Target, a glycosyltransferase family 2 protein from Bacillota: MSKVSIIVPIYKVENFLGRCINSIVNQSYKNLEIILVDDGSPDKCGVMIDEYKKSDSRIISLHKKNGGLSDARNYGMKYVTGEYVFFLDSDDYIELDTIEYLVENIKKTMLT

Starting nanobody binder, numbered sequentially along its chain: EVQLVESGGGLVQAGGSLRLSCVASGITISDDLMAWYRQPPGNERDWVATIFYDRTNYADSVKGRFTVSRDNAKNTLYLQMNSLEPEDTATYYCWDVNEDIWGQGTLVTVSS

This is the structural model for those sequences.
């Protein structure tokens, strides 16, 4: 089963972050690498991602000085070990089978 | 209103056991990241245990002695503390990380 890396850049989203992370850890696709990148958030986000890391060994919590969305994504890319990489906005969430569906689509496209 | 209320603390001899409870009201904790922290006298709060669905993790100092669990029907978080040591003396707090709500704490004193 291919490993999927999910990069989540995080800045000033303490009220949305919980549902975002919950949607990732509960995915039907289990072989995940979850890279949470705190982009120097001034709110509770930095503490929250360290706590989520304690609950799920697939989570990598990273902290950097604020540098914006692209910089945070690039920072997360340094830690990728998965065959596939997906980006998810930290104020969003995904359906239970989203990653499974996306991986299936990639495999179907490669076979045709 | 929304609150977490810890109970079950007290004085216990070294080697003894206690079970702490954290009853939530005004929120449902079944889908939340929940944690136990403790504050030894004159010190900062230290992480003890985390639970998220069926995932648990513990600080090295309590592994094998403490067990975190919850009863969703009672909306209650538990900490079973076995083989207590004087170093476990602290005020114990529960924390709903998603809602960023702390309980008032319950004092545990472990005597030699």
């Amino acid at each position: 089963m291919s490993k999927v890396s999910i990069i989540v850049p995080i800045y000033k989203v303490e009220n949305f972050l919980g549902r975002c992370i919950n949607s990732i850890v509960n995915q039907s696709y289990k072989n995940l690498e979850i890279i949470l990148v705190d982009d120097g958030s001034p709110d509770k986000c930095g503490v929250m991602i360290d706590e989520y890391k304690k609950s799920d060994s697939r989570i990598i919590s990273l902290h950097k000085k604020n540098g914006g969305l692209s910089d945070a994504r690039n920072y997360g890319m340094k830690y990728v070990t998965g065959e596939y990489v997906f980006f998810l906005d930290s104020d969003d969430y995904i359906e239970l089978d989203t990653i499974e569906y996306l991986v299936e689509n990639i495999k179907k496209t490669m076979l045709t | 209103e929304v609150q977490l209320v810890e109970s079950g603390g007290g004085l216990v001899q070294a080697g003894g056991s206690l079970r702490l409870s954290c009853v939530a009201s005004g929120i449902t904790i079944s889908d939340d990241l929940m944690a136990w922290y403790r504050q030894p006298p004159g010190n900062e709060r230290d992480w003890v245990a985390t639970i998220f669905y069926d995932r648990t993790n513990y600080a090295d100092s309590v592994k094998g002695r403490f067990t975190v669990s919850r009863d969703n029907a009672k909306n209650t978080l538990y900490l079973q503390m076995n083989s207590l040591e004087p170093e476990d003396t602290a005020t114990y707090y529960c924390w709903d990380v998603n809602e960023d709500i702390w309980g008032q704490g319950t004092l545990v004193t472990v005597s030699s």

All structures and binding outcomes here are computed predictions, not measurements.

## Variant 1

Q: Binder L33, in CDR1, rests against target helix residues E51 and Y52. Does L to F at position 33 make the predicted association less stable?

A: Yes, it is predicted to be far less stable, and the starting design remains the running best. The variant cannot be placed reliably on the target. A rigid aromatic ring may be too bulky for the space leucine fills.

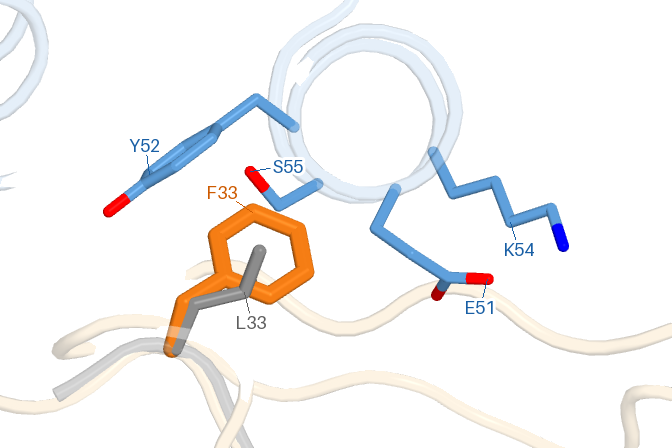
L to F at position 33, laid onto the earlier pose, with the old side chain gray, the new one orange and target E51, Y52, K54 and S55 blue. Only one of the repeated predictions is pictured each time, with dashes for its possible hydrogen bonds; only those that persist from model to model count as bonds in the text.

## Variant 2

Q: Binder T50, in CDR2, only grazes target E51, K54 and S55. What happens to predicted affinity with T to K at position 50?

A: Predicted affinity falls sharply, and no dependable bound arrangement emerges. A long, positive lysine may crowd the helix or repel target K54.

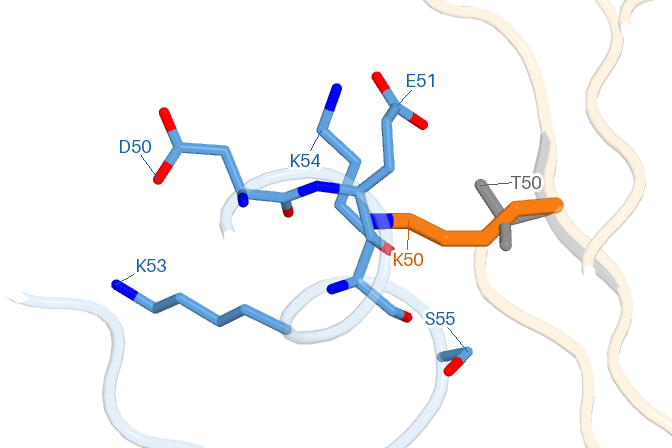
T to K at position 50, laid onto the earlier pose, near target E51, K54 and S55.

## Variant 3

Q: Binder D31, in CDR1, has no lasting contact with the target. After D to L at position 31, is the binder expected to attach better?

A: No, it is expected to attach about as before, and the mutation is not kept. Leucine finds no regular partner either, which may be why trading a charge for a hydrophobic group matters so little.

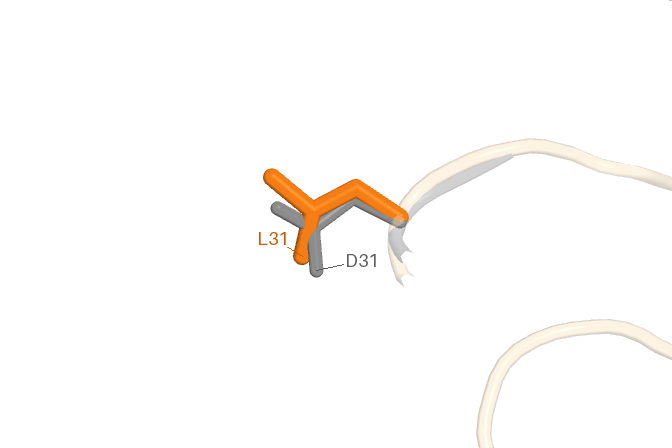
D to L at position 31, with the old binder laid onto the new pose and no target residue close enough to draw.

## Variant 4

Q: Neighboring binder residue D32 also lacks a consistent target contact. Does computed binding rise after D to N at position 32?

A: No, computed binding falls, and the binder's placement becomes uncertain. Asparagine keeps roughly the same shape without the charge, but the contacts do not explain the loss.

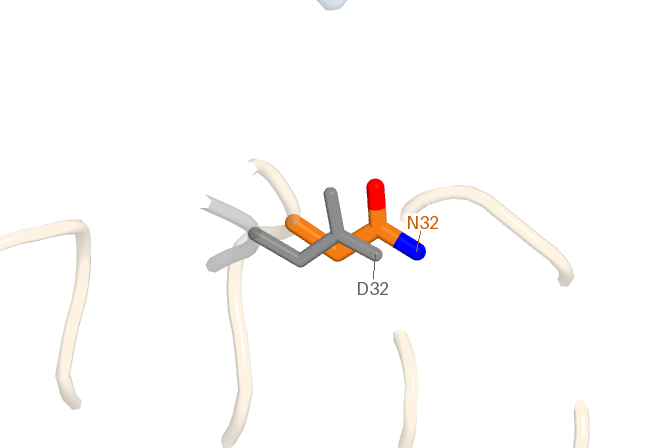
D to N at position 32, with no target residue close enough to draw.

## Variant 5

Q: Binder L33 lies against target E51 and Y52, binder Y53 has no regular partner, and binder N98, in CDR3, brushes target G18 and Y52. Do L to G at position 33, Y to N at position 53 and N to T at position 98 make the predicted association less stable?

A: Yes, it is predicted to be much less stable, with no trustworthy docking geometry. Losing the leucine side chain plausibly leaves a gap against the helix, although the three effects cannot be separated.

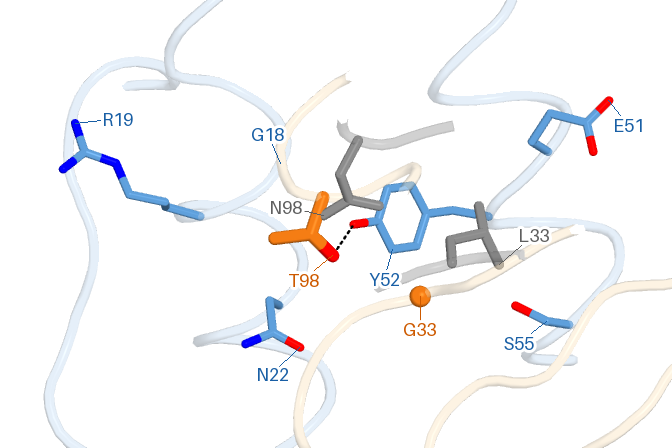
N to T at position 98 and L to G at position 33, near target G18, N22, E51 and Y52.

## Variant 6

Q: Binder R55, in CDR2, leans on target loop residue D56 and forms a salt bridge with it, despite the nearby positive charge of target R58. What happens to predicted affinity with R to W at position 55?

A: Predicted affinity drops steeply, and the new contacts cannot be assigned. Tryptophan is neutral and bulky, so a lost salt bridge, a poor fit or both may be responsible.

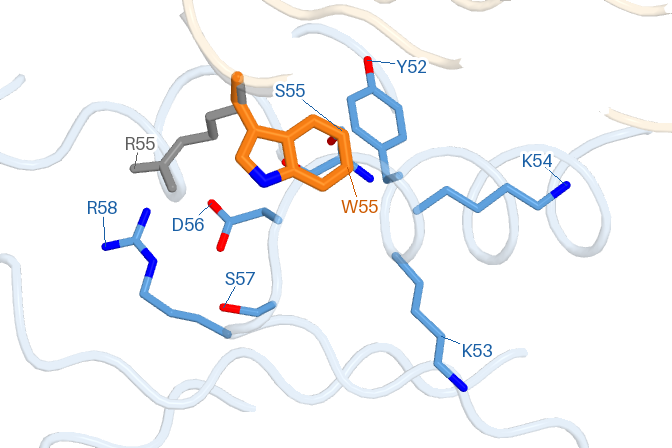
R to W at position 55, laid onto the earlier pose, near target S55, D56 and R58.

## Variant 7

Q: Binder R55 pairs with target D56, binder V97 sits against target M48 and E51, and binder N98 skims target G18 and Y52. After R to K at position 55, V to S at position 97 and N to S at position 98, is the binder expected to attach better?

A: No, it is expected to attach far less well, and its position is unresolved. Lysine keeps the charge but lacks arginine's broad hydrogen-bonding tip, while serine lacks valine's nonpolar surface. Either could matter, but no mutation is isolated here.

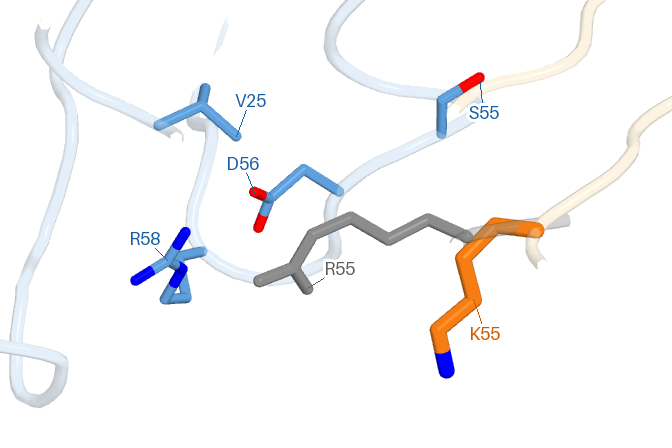
R to K at position 55, near target V25, S55, D56 and R58.

## Variant 8

Q: Binder D100, in CDR3, lies against target K44. Does computed binding rise after D to N at position 100?

A: No, computed binding falls a long way, leaving no reliable picture of the complex. The neutral amide may suit this spot beside K44 poorly or disturb the loop. This does not establish that a negative charge is required.

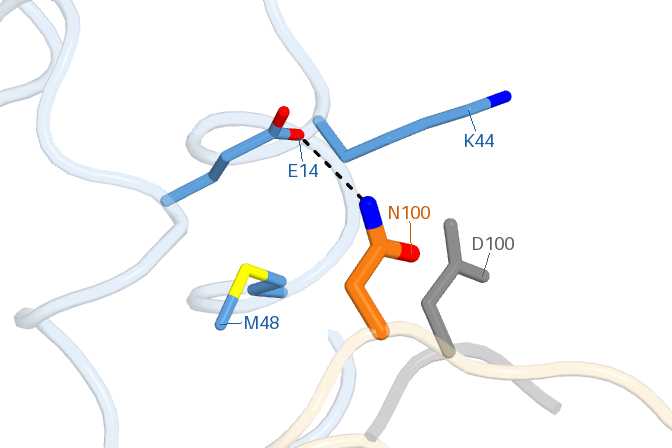
D to N at position 100, near target E14, K44 and M48.

## Variant 9

Q: Binder L33 presses its branched side chain against target E51 and Y52. Does L to M at position 33 make the predicted association less stable?

A: Yes, predicted stability is far lower, and the binding geometry is uncertain. Methionine is hydrophobic too, but longer and unbranched. Together with the phenylalanine result, this suggests that leucine's shape matters as well as its nonpolar character.

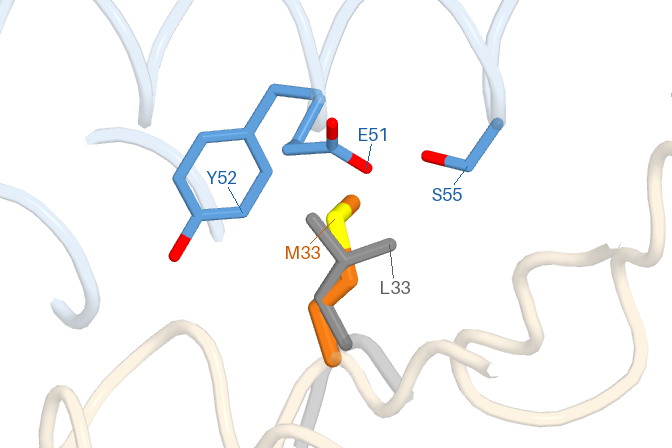
L to M at position 33, near target E51, Y52 and S55.

## Variant 10

Q: Binder T50 makes only glancing contact with target E51, K54 and S55. What happens to predicted affinity with T to G at position 50?

A: Predicted affinity falls, so the starting design is still the running best. The variant has no well-defined placement. Since lysine and glycine both lose ground, threonine may offer a suitable size while supporting the binder's local backbone.

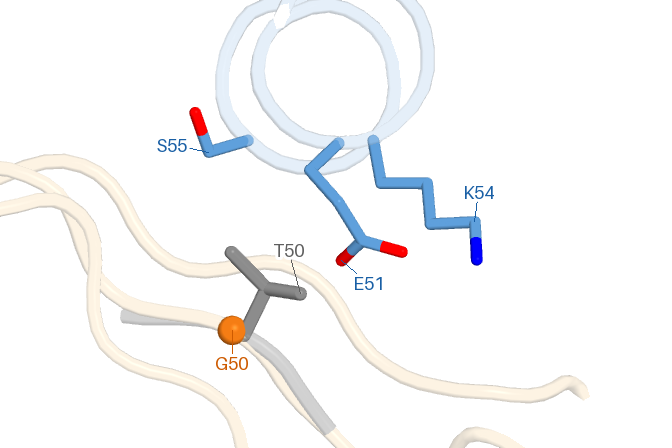
T to G at position 50, near target E51, K54 and S55.

## Variant 11

Q: Binder Y53, in CDR2, makes no persistent target contact. After Y to F at position 53, is the binder expected to attach better?

A: Yes, it is expected to attach better, and this variant becomes the running best. F53 settles against target helix residue N26. That added packing may explain the gain, perhaps because a ring without its hydroxyl is easier to withdraw from water.

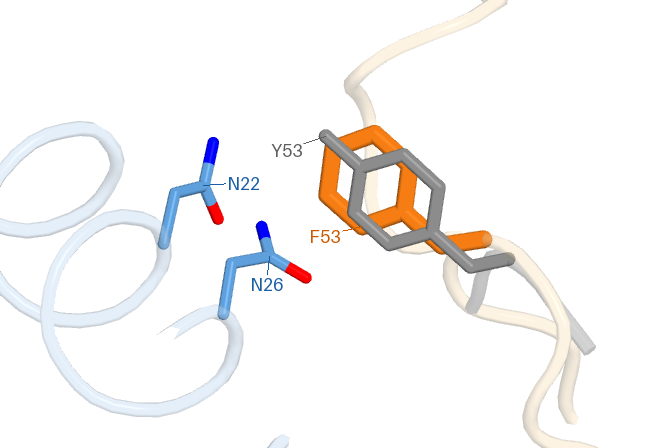
Y to F at position 53, near target N22 and N26.

## Variant 12

Q: Binder D32 has no regular partner, binder F53 rests on target N26, and binder E99 grazes target K44. Does computed binding rise after D to N at position 32, F to Y at position 53 and E to D at position 99?

A: No, computed binding falls sharply, and none of these mutations is kept. Binder N32 brushes target N22, Y53 both packs against and hydrogen-bonds to target N26, and D99 has no lasting contact. The contacts do not explain so large a loss. However, N32 and Y53 each fare worse in single comparisons, so both may contribute. An extra hydrogen bond does not guarantee a better design.

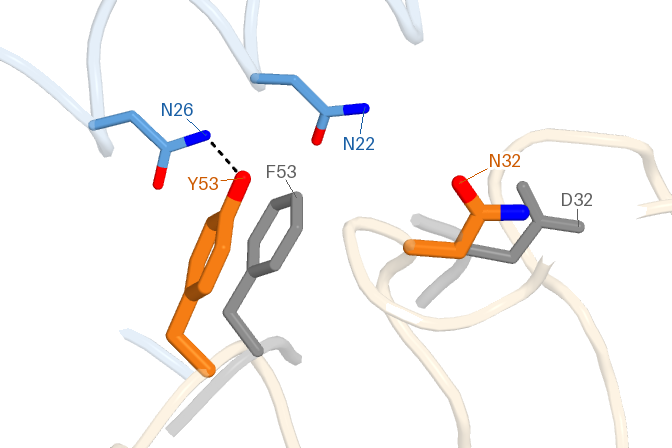
F to Y at position 53 and D to N at position 32, near target N22 and N26.

## Variant 13

Q: In the running best, binder L33 contacts target E51 and Y52, binder T50 rests on target S55, and binder N98 hydrogen-bonds to target Y52. Do L to N at position 33, T to S at position 50 and N to T at position 98 make the predicted association less stable?

A: Yes, it is predicted to be far less stable, and no convincing complex emerges. A polar residue at 33, a missing methyl at 50 and a shorter reach at 98 could each weaken the fit, but their shares are unknown.

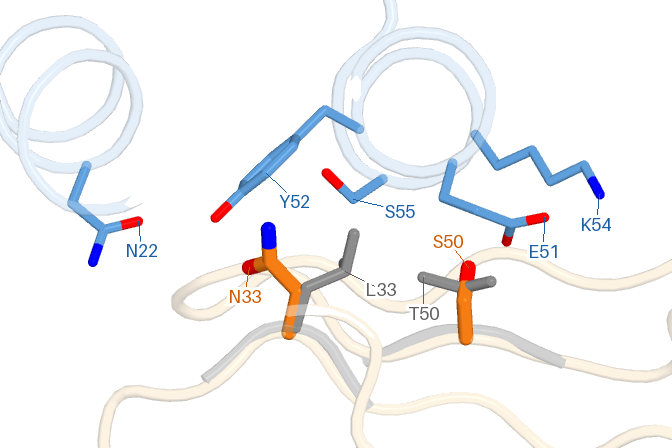
L to N at position 33 and T to S at position 50, laid onto the earlier pose, near target E51, Y52, K54 and S55.

## Variant 14

Q: Binder F52 lies against target N22, V25, Y52 and S55, while binder E99 grazes target K44 and binder D100 rests on it. What happens to predicted affinity with F to L at position 52, E to D at position 99 and D to G at position 100?

A: Predicted affinity rises greatly, and all three mutations enter the running best. Binder L52 still contacts target V25, Y52 and S55, but no longer N22. D99 and G100 touch target K44 only lightly. Leucine may fit between the helices more comfortably, and glycine may let CDR3 bend in a way that aspartate and asparagine do not. No single mutation can take the credit.

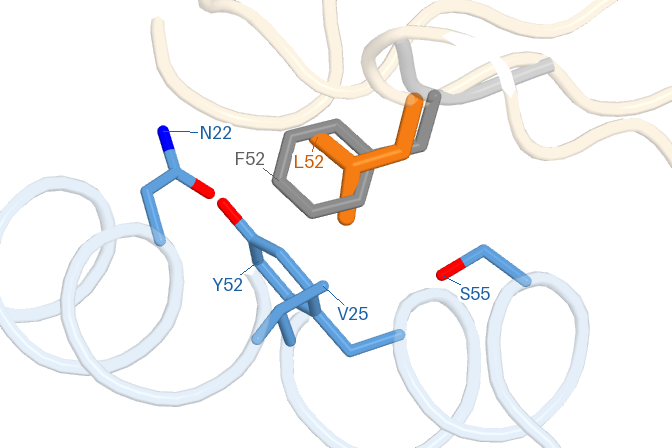
F to L at position 52, near target N22, V25, Y52 and S55.

## Variant 15

Q: Binder D54, in CDR2, has no sustained target contact. After D to S at position 54, is the binder expected to attach better?

A: No, predicted attachment is about as before, so D54 stays. Serine does not engage the target either, suggesting that this side chain adds little to the interface.

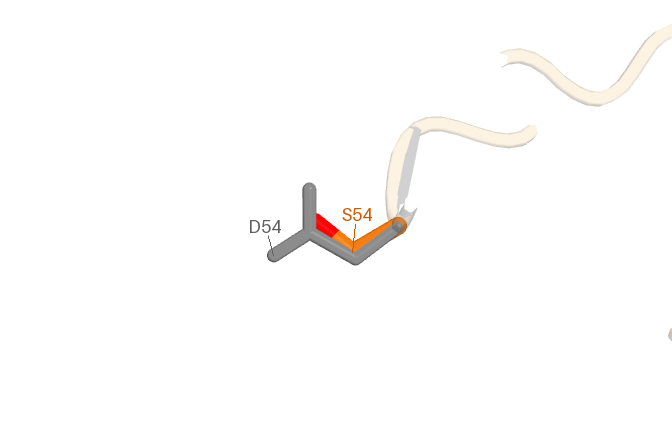
D to S at position 54, with no target residue close enough to draw.

## Variant 16

Q: Binder D32 still has no regular partner on the target. Does computed binding rise after D to S at position 32?

A: Yes, computed binding rises, and the mutation joins the running best. S32 makes no lasting contact itself, but binder N98 gains packing against target Y52. The benefit may be indirect, through a shift in the loops. Charge removal alone is an unlikely explanation, since neutral asparagine fares worse here in the starting design.

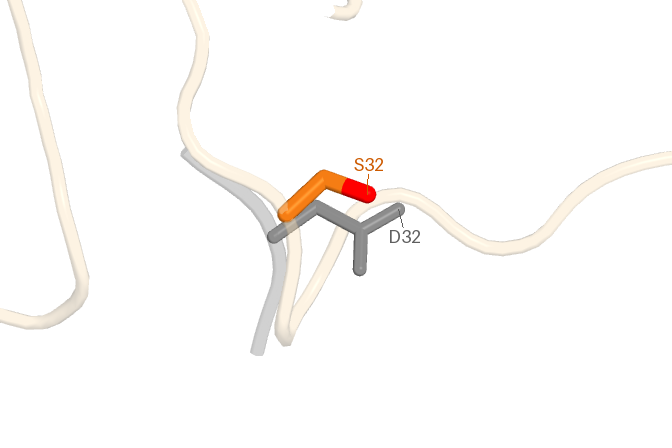
D to S at position 32, with no target residue close enough to draw.

## The resulting design

The overall best is variant 16: EVQLVESGGGLVQAGGSLRLSCVASGITISDSLMAWYRQPPGNERDWVATILFDRTNYADSVKGRFTVSRDNAKNTLYLQMNSLEPEDTATYYCWDVNDGIWGQGTLVTVSS

It carries D to S at position 32, F to L at position 52, Y to F at position 53, E to D at position 99 and D to G at position 100. It is predicted to bind far better than the starting design, and its interface is modelled with confidence.

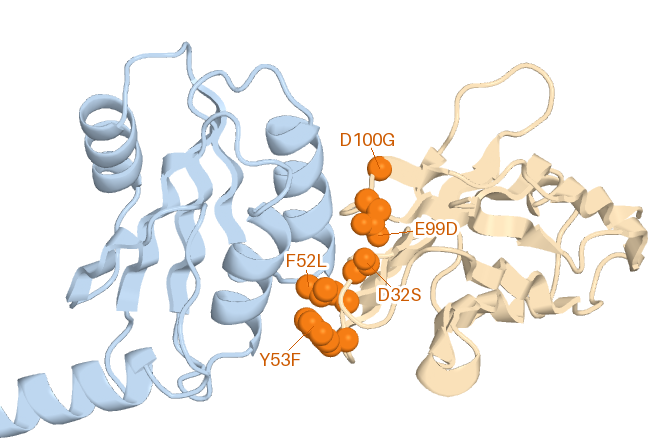
The whole final complex, with the target pale blue, the binder pale orange and the side chains that differ from the start as orange spheres.

## What this target wants

The predictions favor closely fitted hydrophobic side chains along the target helix running through K44 to S55. Binder L33 covers target E51 and Y52, W95 meets target V47 and E51, and V97 meets target M48 and E51. Compact binder T50 rests on target S55, L52 spans target V25, Y52 and S55, and the F53 ring lies on target N22 and N26.

Polar contacts surround this patch. Binder R55 forms a salt bridge with target D56, N98 hydrogen-bonds to target Y52 and makes a backbone hydrogen bond with target K44, and D31 makes one with target N22. Binder Y37 hydrogen-bonds to target E51 and K54, while binder W47 lies against K54 and binder N57 bonds to its backbone. Binder Y37, W47, N57 and W95 are never mutated, so their importance is inferred from the modelled structure alone.

At the edges, the predictions favor serine at binder position 32, and D99 with G100 when accompanied by L52. They tolerate leucine at 31 and serine at 54. They disfavor replacing L33, even with phenylalanine or methionine, and they also disfavor lysine or glycine at 50, tyrosine in place of F53, tryptophan at 55 and asparagine at 32 or 100.